Biochemist: The target is a bacterial ABM domain-containing protein: MGRPLSFTVRRHPTRCARLEVNVISRQWRGLARPDQAQNYVKHLRTETFPALRTLPGFVSASILSRRLGNGIEFLIVTQWDSLEAIARFAGADLEAAVVPPESAAMMIEYDRRVRHFEVIE

The starting minibinder is: MSAEEKAEKEFQEFLKEFKEAMGEEYNPEYDKVFKKHKVLFKFMFSVYKQAKESGKDDPAQVQAEAIAETAYILNVIDKRKEKEQGNGNQ

Co-folded model of the target and the binder:
């Protein structure tokens, strides 16, 4: 099947040009069932965001919502200090959405891809 | 077995494999790091598991290396905080 895990010894990178990199905004959209919207927010507040806050390079998170059609549309905005930090969270395919099964079950539909933006201001 | 007990068991099995794979490169302090930051590492493990289920080895290996790098970083941070507390609490 797959090969066993293997590791190359790595050292933490020396700080250098990091001060010149703008914050990166990662944005995900999902349309939640109305009866699941409060549960979804609770899940983010009590499980997801606390875990993200311990990740080196995570800056902040915001939950935006509006009524849309037959559901509640959420825009989840997370801010990161580097693409490297995002890759630790999201894995090798940075644009793949990270959607836990519990969260997916609360959605009518949701984006499987995300967008990243450099924050200018 | 509940879904939560199954997820915990799978995570602990991953940590055992992770430790074996690193061999002598595994820092014993990482045991404390994984325990202290368990919610984060279970989240990162869920990404590893998803990558592994895709049938592609490279994304899973990249995620395992991300877990190792994060453990290294948090160990440095945690040790610095312990040193500061031990020196400044008197």
């Amino acid at each position: 099947m797959g090969r066993p895990l293997s590791f190359t010894v790595r050292r933490h990178p020396t700080r250098c040009a990091r001060l010149e990199v703008n914050v990166i905004s990662r944005q995900w959209r999902g349309l939640a069932r109305p009866d699941q919207a409060q549960n979804y927010v609770k899940h983010l507040r009590t499980e997801t965001f606390p875990a993200l806050r311990t990740l080196p390079g995570f800056v902040s998170a915001s939950i935006l919502s509006r009524r849309l059609g037959n559901g509640i549309e959420f825009l989840i905005v997370t801010q990161w200090d580097s693409l490297e930090a995002i890759a630790r969270f999201a894995g090798a395919d940075l644009e793949a959405a990270v959607v836990p099964p519990e969260s997916a079950a609360m959605m009518i539909e949701y984006d499987r891809r995300v967008r990243h933006f450099e924050v200018i201001e | 077995m509940s879904a939560e007990e199954k997820a915990e068991k799978e995570f602990q099995e991953f940590l055992k494999e992770f430790k074996e794979a690193m061999g002598e490169e595994y820092n014993p302090e990482y045991d404390k790091v994984f325990k202290k930051h368990k919610v984060l590492f279970k989240f990162m493990f869920s990404v590893y598991k998803q990558a592994k289920e895709s049938g592609k080895d490279d994304p899973a290996q990249v995620q395992a290396e991300a877990i190792a790098e994060t453990a290294y970083i948090l160990n440095v941070i945690d040790k610095r905080k312990e040193k500061e507390q031990g020196n400044g609490n008197q």

Structural biologist: All the structures and binding effects here are computed rather than measured, so they may be mistaken.

Biochemist: What does A66N do in the binder's third helix?

Structural biologist: Predicted affinity is higher. Alanine rests against target R88; asparagine keeps that contact, and its amide adds a hydrogen bond to the backbone of target A87. Binder Q63 also gains a bond to the backbone of target F89, and binder E69 no longer sits near the like-charged target E84. These gains probably outweigh the lost contact between binder L74 and target P56. A66N joins the parent sequence.

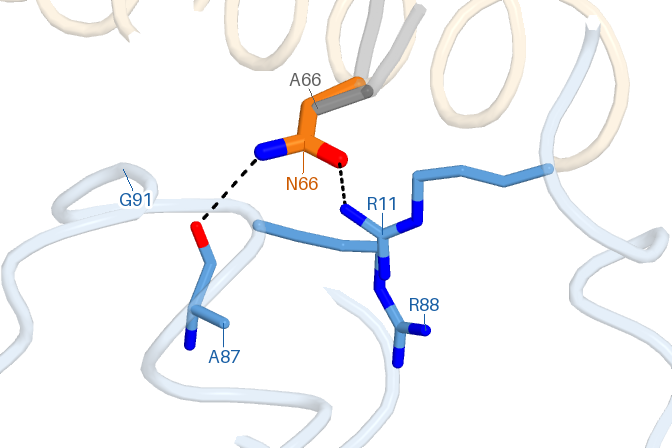
A66N near target A87 and R88, with the old side chain gray, the new one orange and target residues blue. These views use one predicted model apiece and draw its polar contacts as dashes; the discussion ignores those that don't recur across predictions.

Biochemist: How about V47I in helix 2 with Q61N in helix 3?

Structural biologist: That design has lower predicted affinity. Isoleucine touches target A90 and V98 just as valine does, but the shorter asparagine loses glutamine's hydrogen bond to the backbone of target S6. Among other changes, binder D58 loses its salt bridge to target R3. Either mutation could be responsible, and neither is kept.

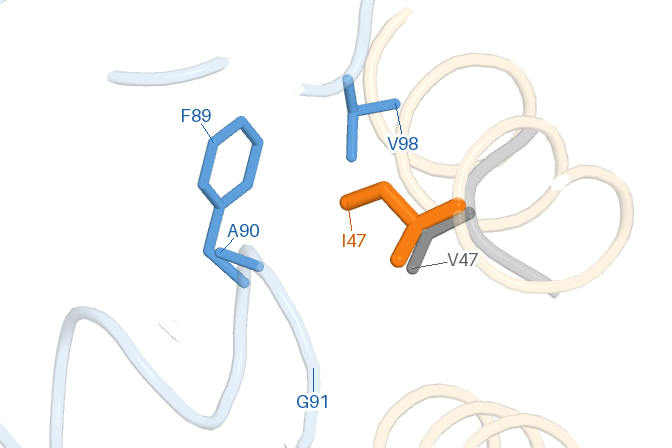
V47I with target A90 and V98.

Biochemist: And V47L by itself?

Structural biologist: Predicted affinity is far lower. Valine sits against target A90 and V98, whereas leucine yields no reliable model of the complex. Both are hydrophobic, so leucine's extra length or different branching may be the difficulty.

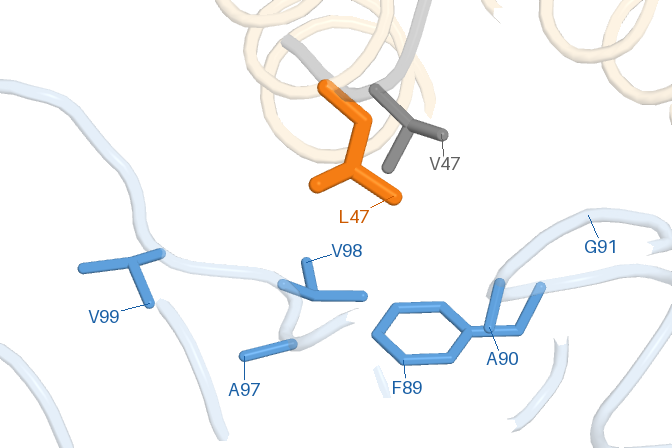
V47L among target F89, A90 and V98.

Biochemist: What about S2N, near the binder's N-terminus, with D57E in helix 3?

Structural biologist: Predicted affinity is about the same, so the parent sequence stays. Neither residue at binder position 2 engages the target steadily. Glutamate, though longer, reproduces aspartate's packing against target G2 and R3 and its hydrogen bond to the R3 backbone.

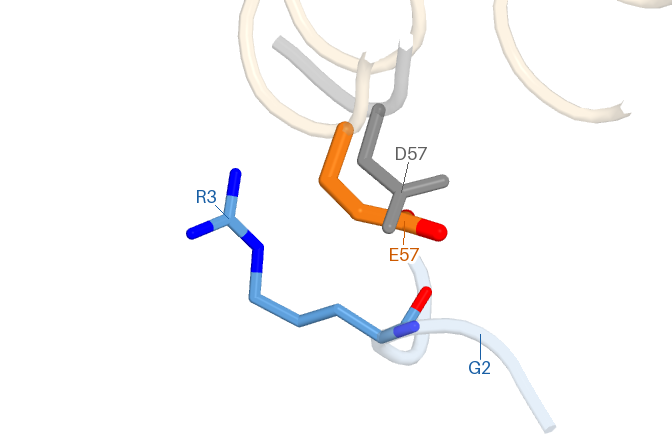
D57E beside target G2 and R3.

Biochemist: What happens with F43M in helix 2 plus Q63R in helix 3?

Structural biologist: The pair gives much lower predicted affinity. In the parent sequence, F43 nestles among target T48, F89, V98 and P100, while Q63 bonds to the target's F89 backbone. This design cannot be placed with confidence, so I can't separate the two effects.

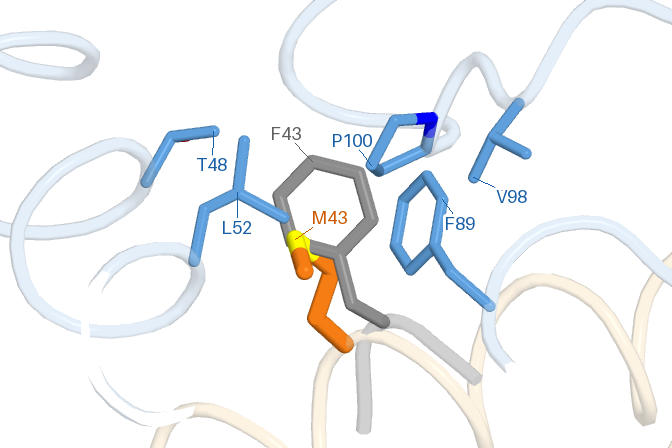
F43M among target T48, L52, F89, V98 and P100.

Biochemist: How does V47R fare?

Structural biologist: Its predicted affinity is far lower, with no dependable bound structure. A long, charged arginine presumably suits the nonpolar patch at target A90 and V98 much less than compact valine does.

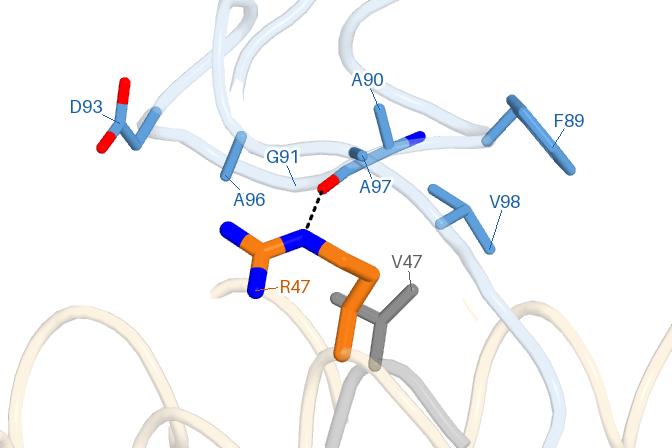
V47R near target A90, D93 and V98.

Biochemist: And M22L in helix 1?

Structural biologist: Predicted affinity hardly moves. Leucine lies against target F7 as methionine does, suggesting that either hydrophobic side chain can cover that ring. The parent sequence keeps M22.

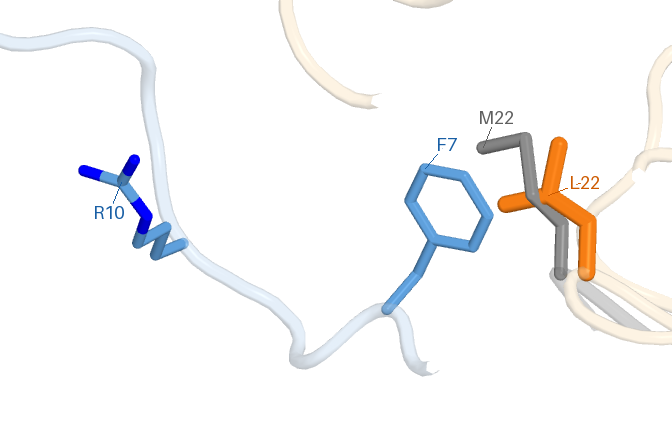
M22L with target F7 and R10.

Biochemist: What does E17K do on the same helix?

Structural biologist: It leaves predicted affinity essentially unchanged and isn't adopted. Both side chains only graze target L5, which may be why reversing the charge matters so little.

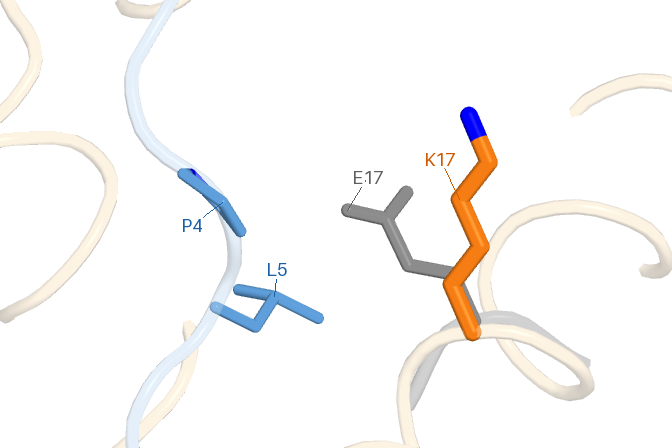
E17K beside target P4 and L5.

Biochemist: What about D57Y?

Structural biologist: Predicted affinity is similar, so D57 stays. Tyrosine still leans on target R3, but loses the hydrogen bond to its backbone and the contact with target G2. Binder K52 loses its own bond to that backbone too. The contacts don't explain why this costs so little.

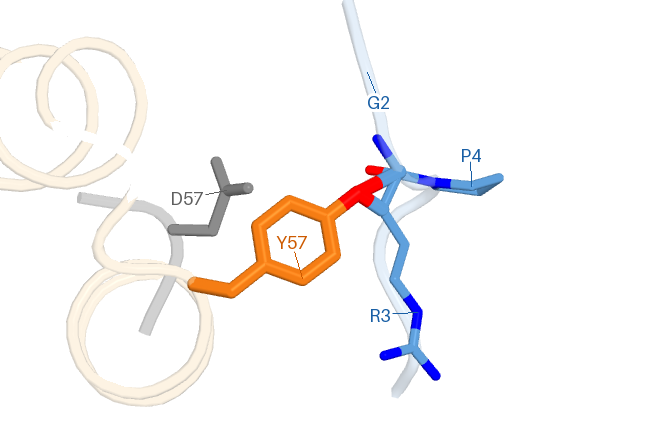
D57Y with target G2, R3 and P4.

Biochemist: Suppose F18L in helix 1 is paired with Q63R?

Structural biologist: Predicted affinity is much lower, and no trustworthy complex emerges. The mutations replace both an aromatic partner of target F7 and the glutamine that bonds to the target's F89 backbone. Q63R now appears in two poorly performing pairs, which makes it a suspect, though F18L could contribute.

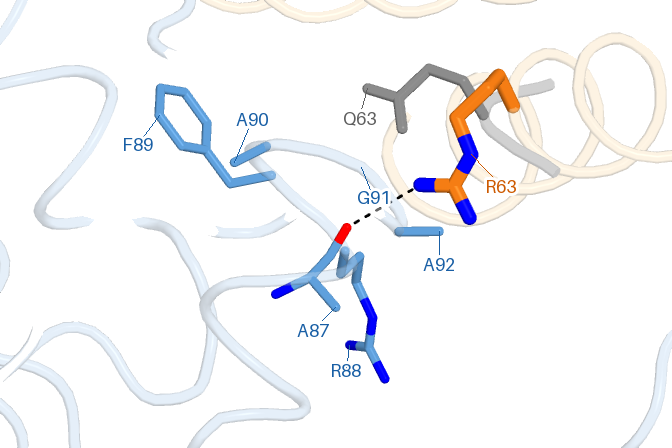
Q63R near target R88, F89 and A90.

Biochemist: What is the effect of F43K?

Structural biologist: Far lower predicted affinity. There is no credible arrangement to inspect, but lysine would put a charge where phenylalanine meets target F89, V98 and P100. Shedding water to enter such nonpolar surroundings is probably costly.

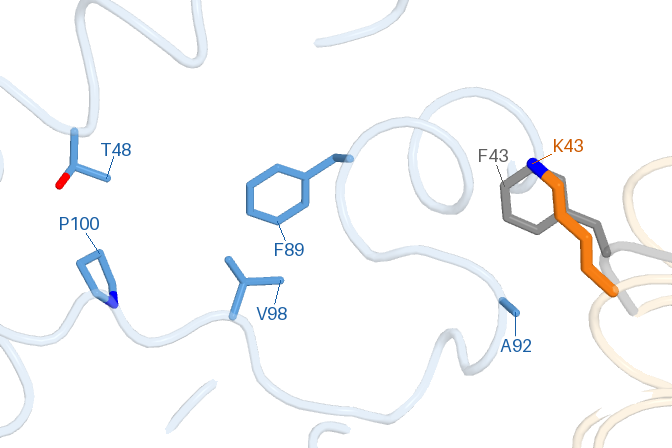
F43K among target T48, F89, V98 and P100.

Biochemist: And L40R, one helical turn away?

Structural biologist: Here too, predicted affinity is far lower. Leucine makes a hydrophobic contact with target L55, and with arginine the binder finds no convincing placement. I infer that this patch accepts a long, charged group poorly.

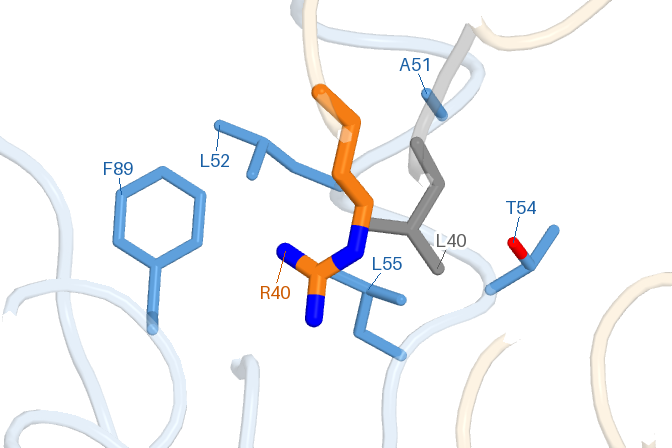
L40R near target A51, L55 and F89.

Biochemist: How about E17W in helix 1 with H37N in helix 2?

Structural biologist: Predicted affinity is lower, so both are left out. Tryptophan loses glutamate's faint contact with target L5, while asparagine, like histidine, just brushes target T54. The binder shifts: its K42 gains a salt bridge to target E102 and its E69 meets target R88, but its F18 and A21 leave target F7, and A21 also leaves target L5. That lost packing may explain the drop, though I can't assign it to one mutation.

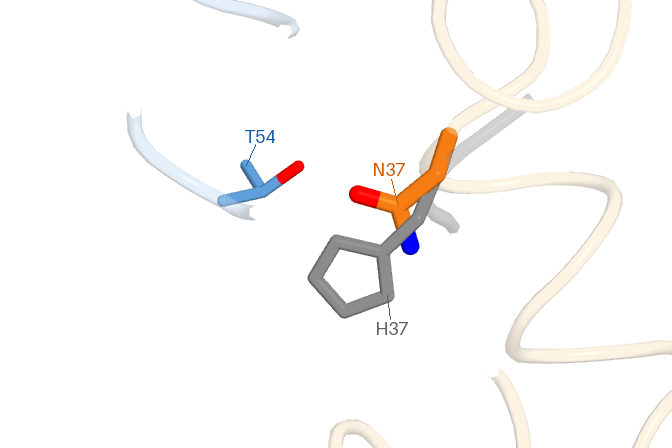
H37N beside target T54.

Biochemist: What does D57N give?

Structural biologist: No appreciable change in predicted affinity, and the parent sequence stands. Asparagine keeps the packing and backbone hydrogen bond at target R3, though not the contact with target G2. A negative charge seems unnecessary here.

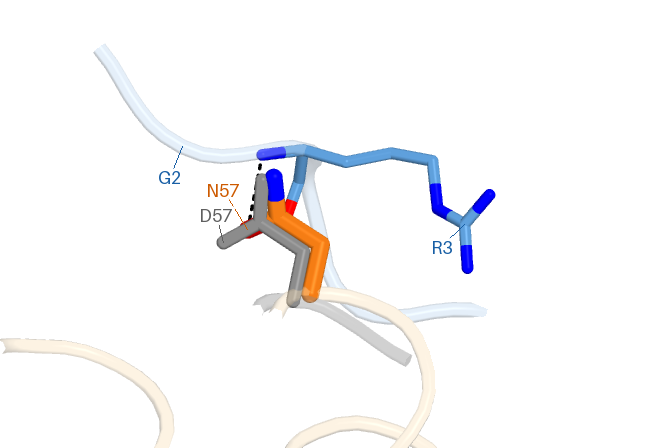
D57N with target G2 and R3.

Biochemist: What about F43M alone?

Structural biologist: Predicted affinity is far higher, and F43M enters the parent sequence. Methionine retains the contacts with target T48, F89 and P100, and trades target V98 for L52. Its flexible, nonpolar chain may fit this pocket better than a rigid ring, without lysine's charge. The earlier pair's drop therefore points to Q63R, at least in that combination.

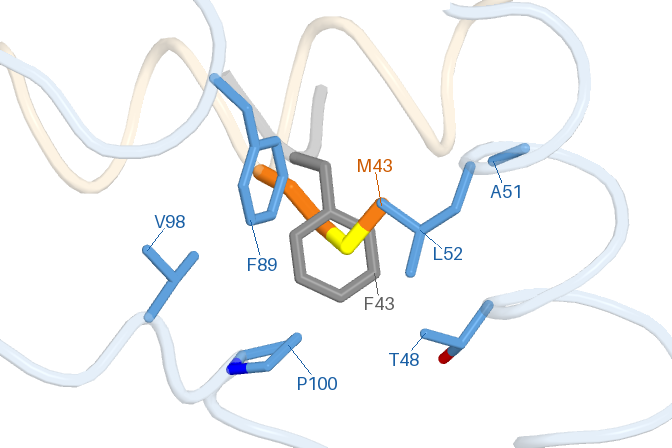
F43M with target T48, A51, L52, F89, V98 and P100.

Biochemist: And A7F in helix 1 with V62N in helix 3?

Structural biologist: This design has higher predicted affinity, and both mutations carry forward. Neither original residue has a lasting target contact. The new phenylalanine reaches target P101, and the asparagine lightly touches target G91 and A92. Aromatic rings often stack well on proline, but either mutation could supply the gain.

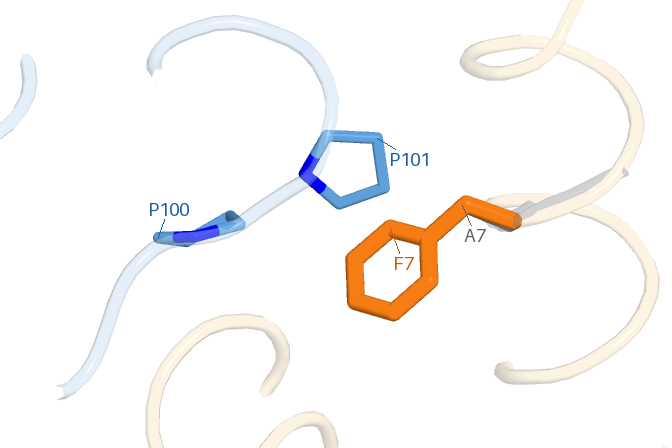
Binder A7F near target P100 and P101.

Biochemist: What does K52S do in helix 2?

Structural biologist: Predicted affinity stays roughly level, so K52 is retained. Lysine's hydrogen bond to the target's R3 backbone disappears, and the short serine only skims target M1 and G2. As with D57Y, that bond looks dispensable.

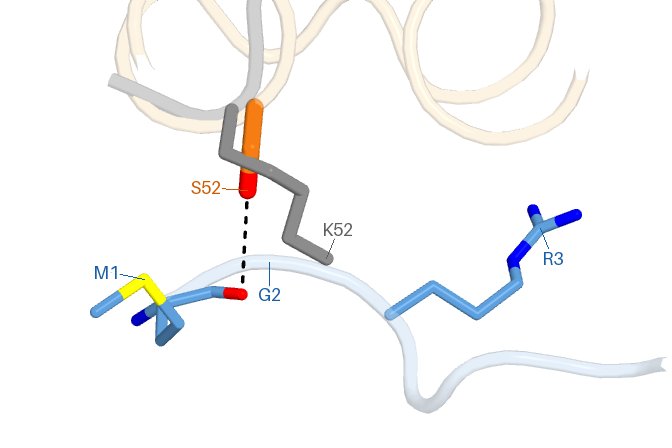
K52S beside target M1, G2 and R3.

Biochemist: Which design ranks highest overall?

Structural biologist: The one carrying A7F, F43M, V62N and A66N, with far higher predicted affinity than the start: MSAEEKFEKEFQEFLKEFKEAMGEEYNPEYDKVFKKHKVLFKMMFSVYKQAKESGKDDPAQNQAENIAETAYILNVIDKRKEKEQGNGNQ

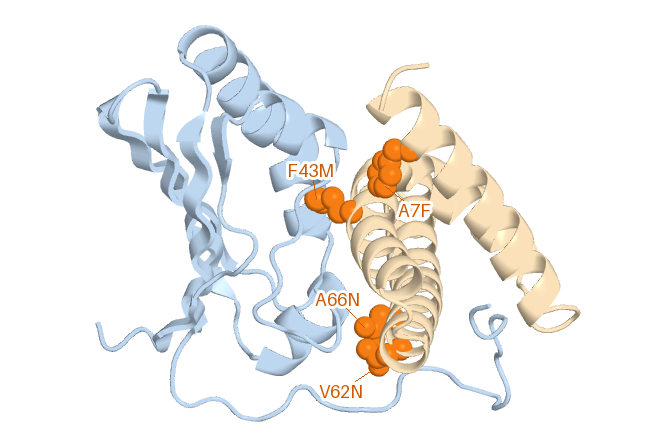
The whole final complex, with the target pale blue, the binder pale orange and side chains that differ from the start as orange spheres.

Biochemist: So what does this target want from a binder?

Structural biologist: The predictions favor a well-fitted nonpolar face on binder helix 2: leucine at 40 against target L55, flexible methionine at 43 among target L52, F89 and P100, and compact valine at 47 against target A90 and V98. On helix 3, they favor amides that reach the target's backbone, with Q61, Q63 and N66 bonding to target S6, F89 and A87, respectively. Helix 1 covers target L5 and F7 with hydrophobic residues, and phenylalanine at binder position 7 is favored together with asparagine at 62.

Binder positions 22, 52 and 57 tolerate the substitutions tried. The predictions argue against positive charge at 40, 43 or 47, against leucine at 47, and probably against arginine at 63.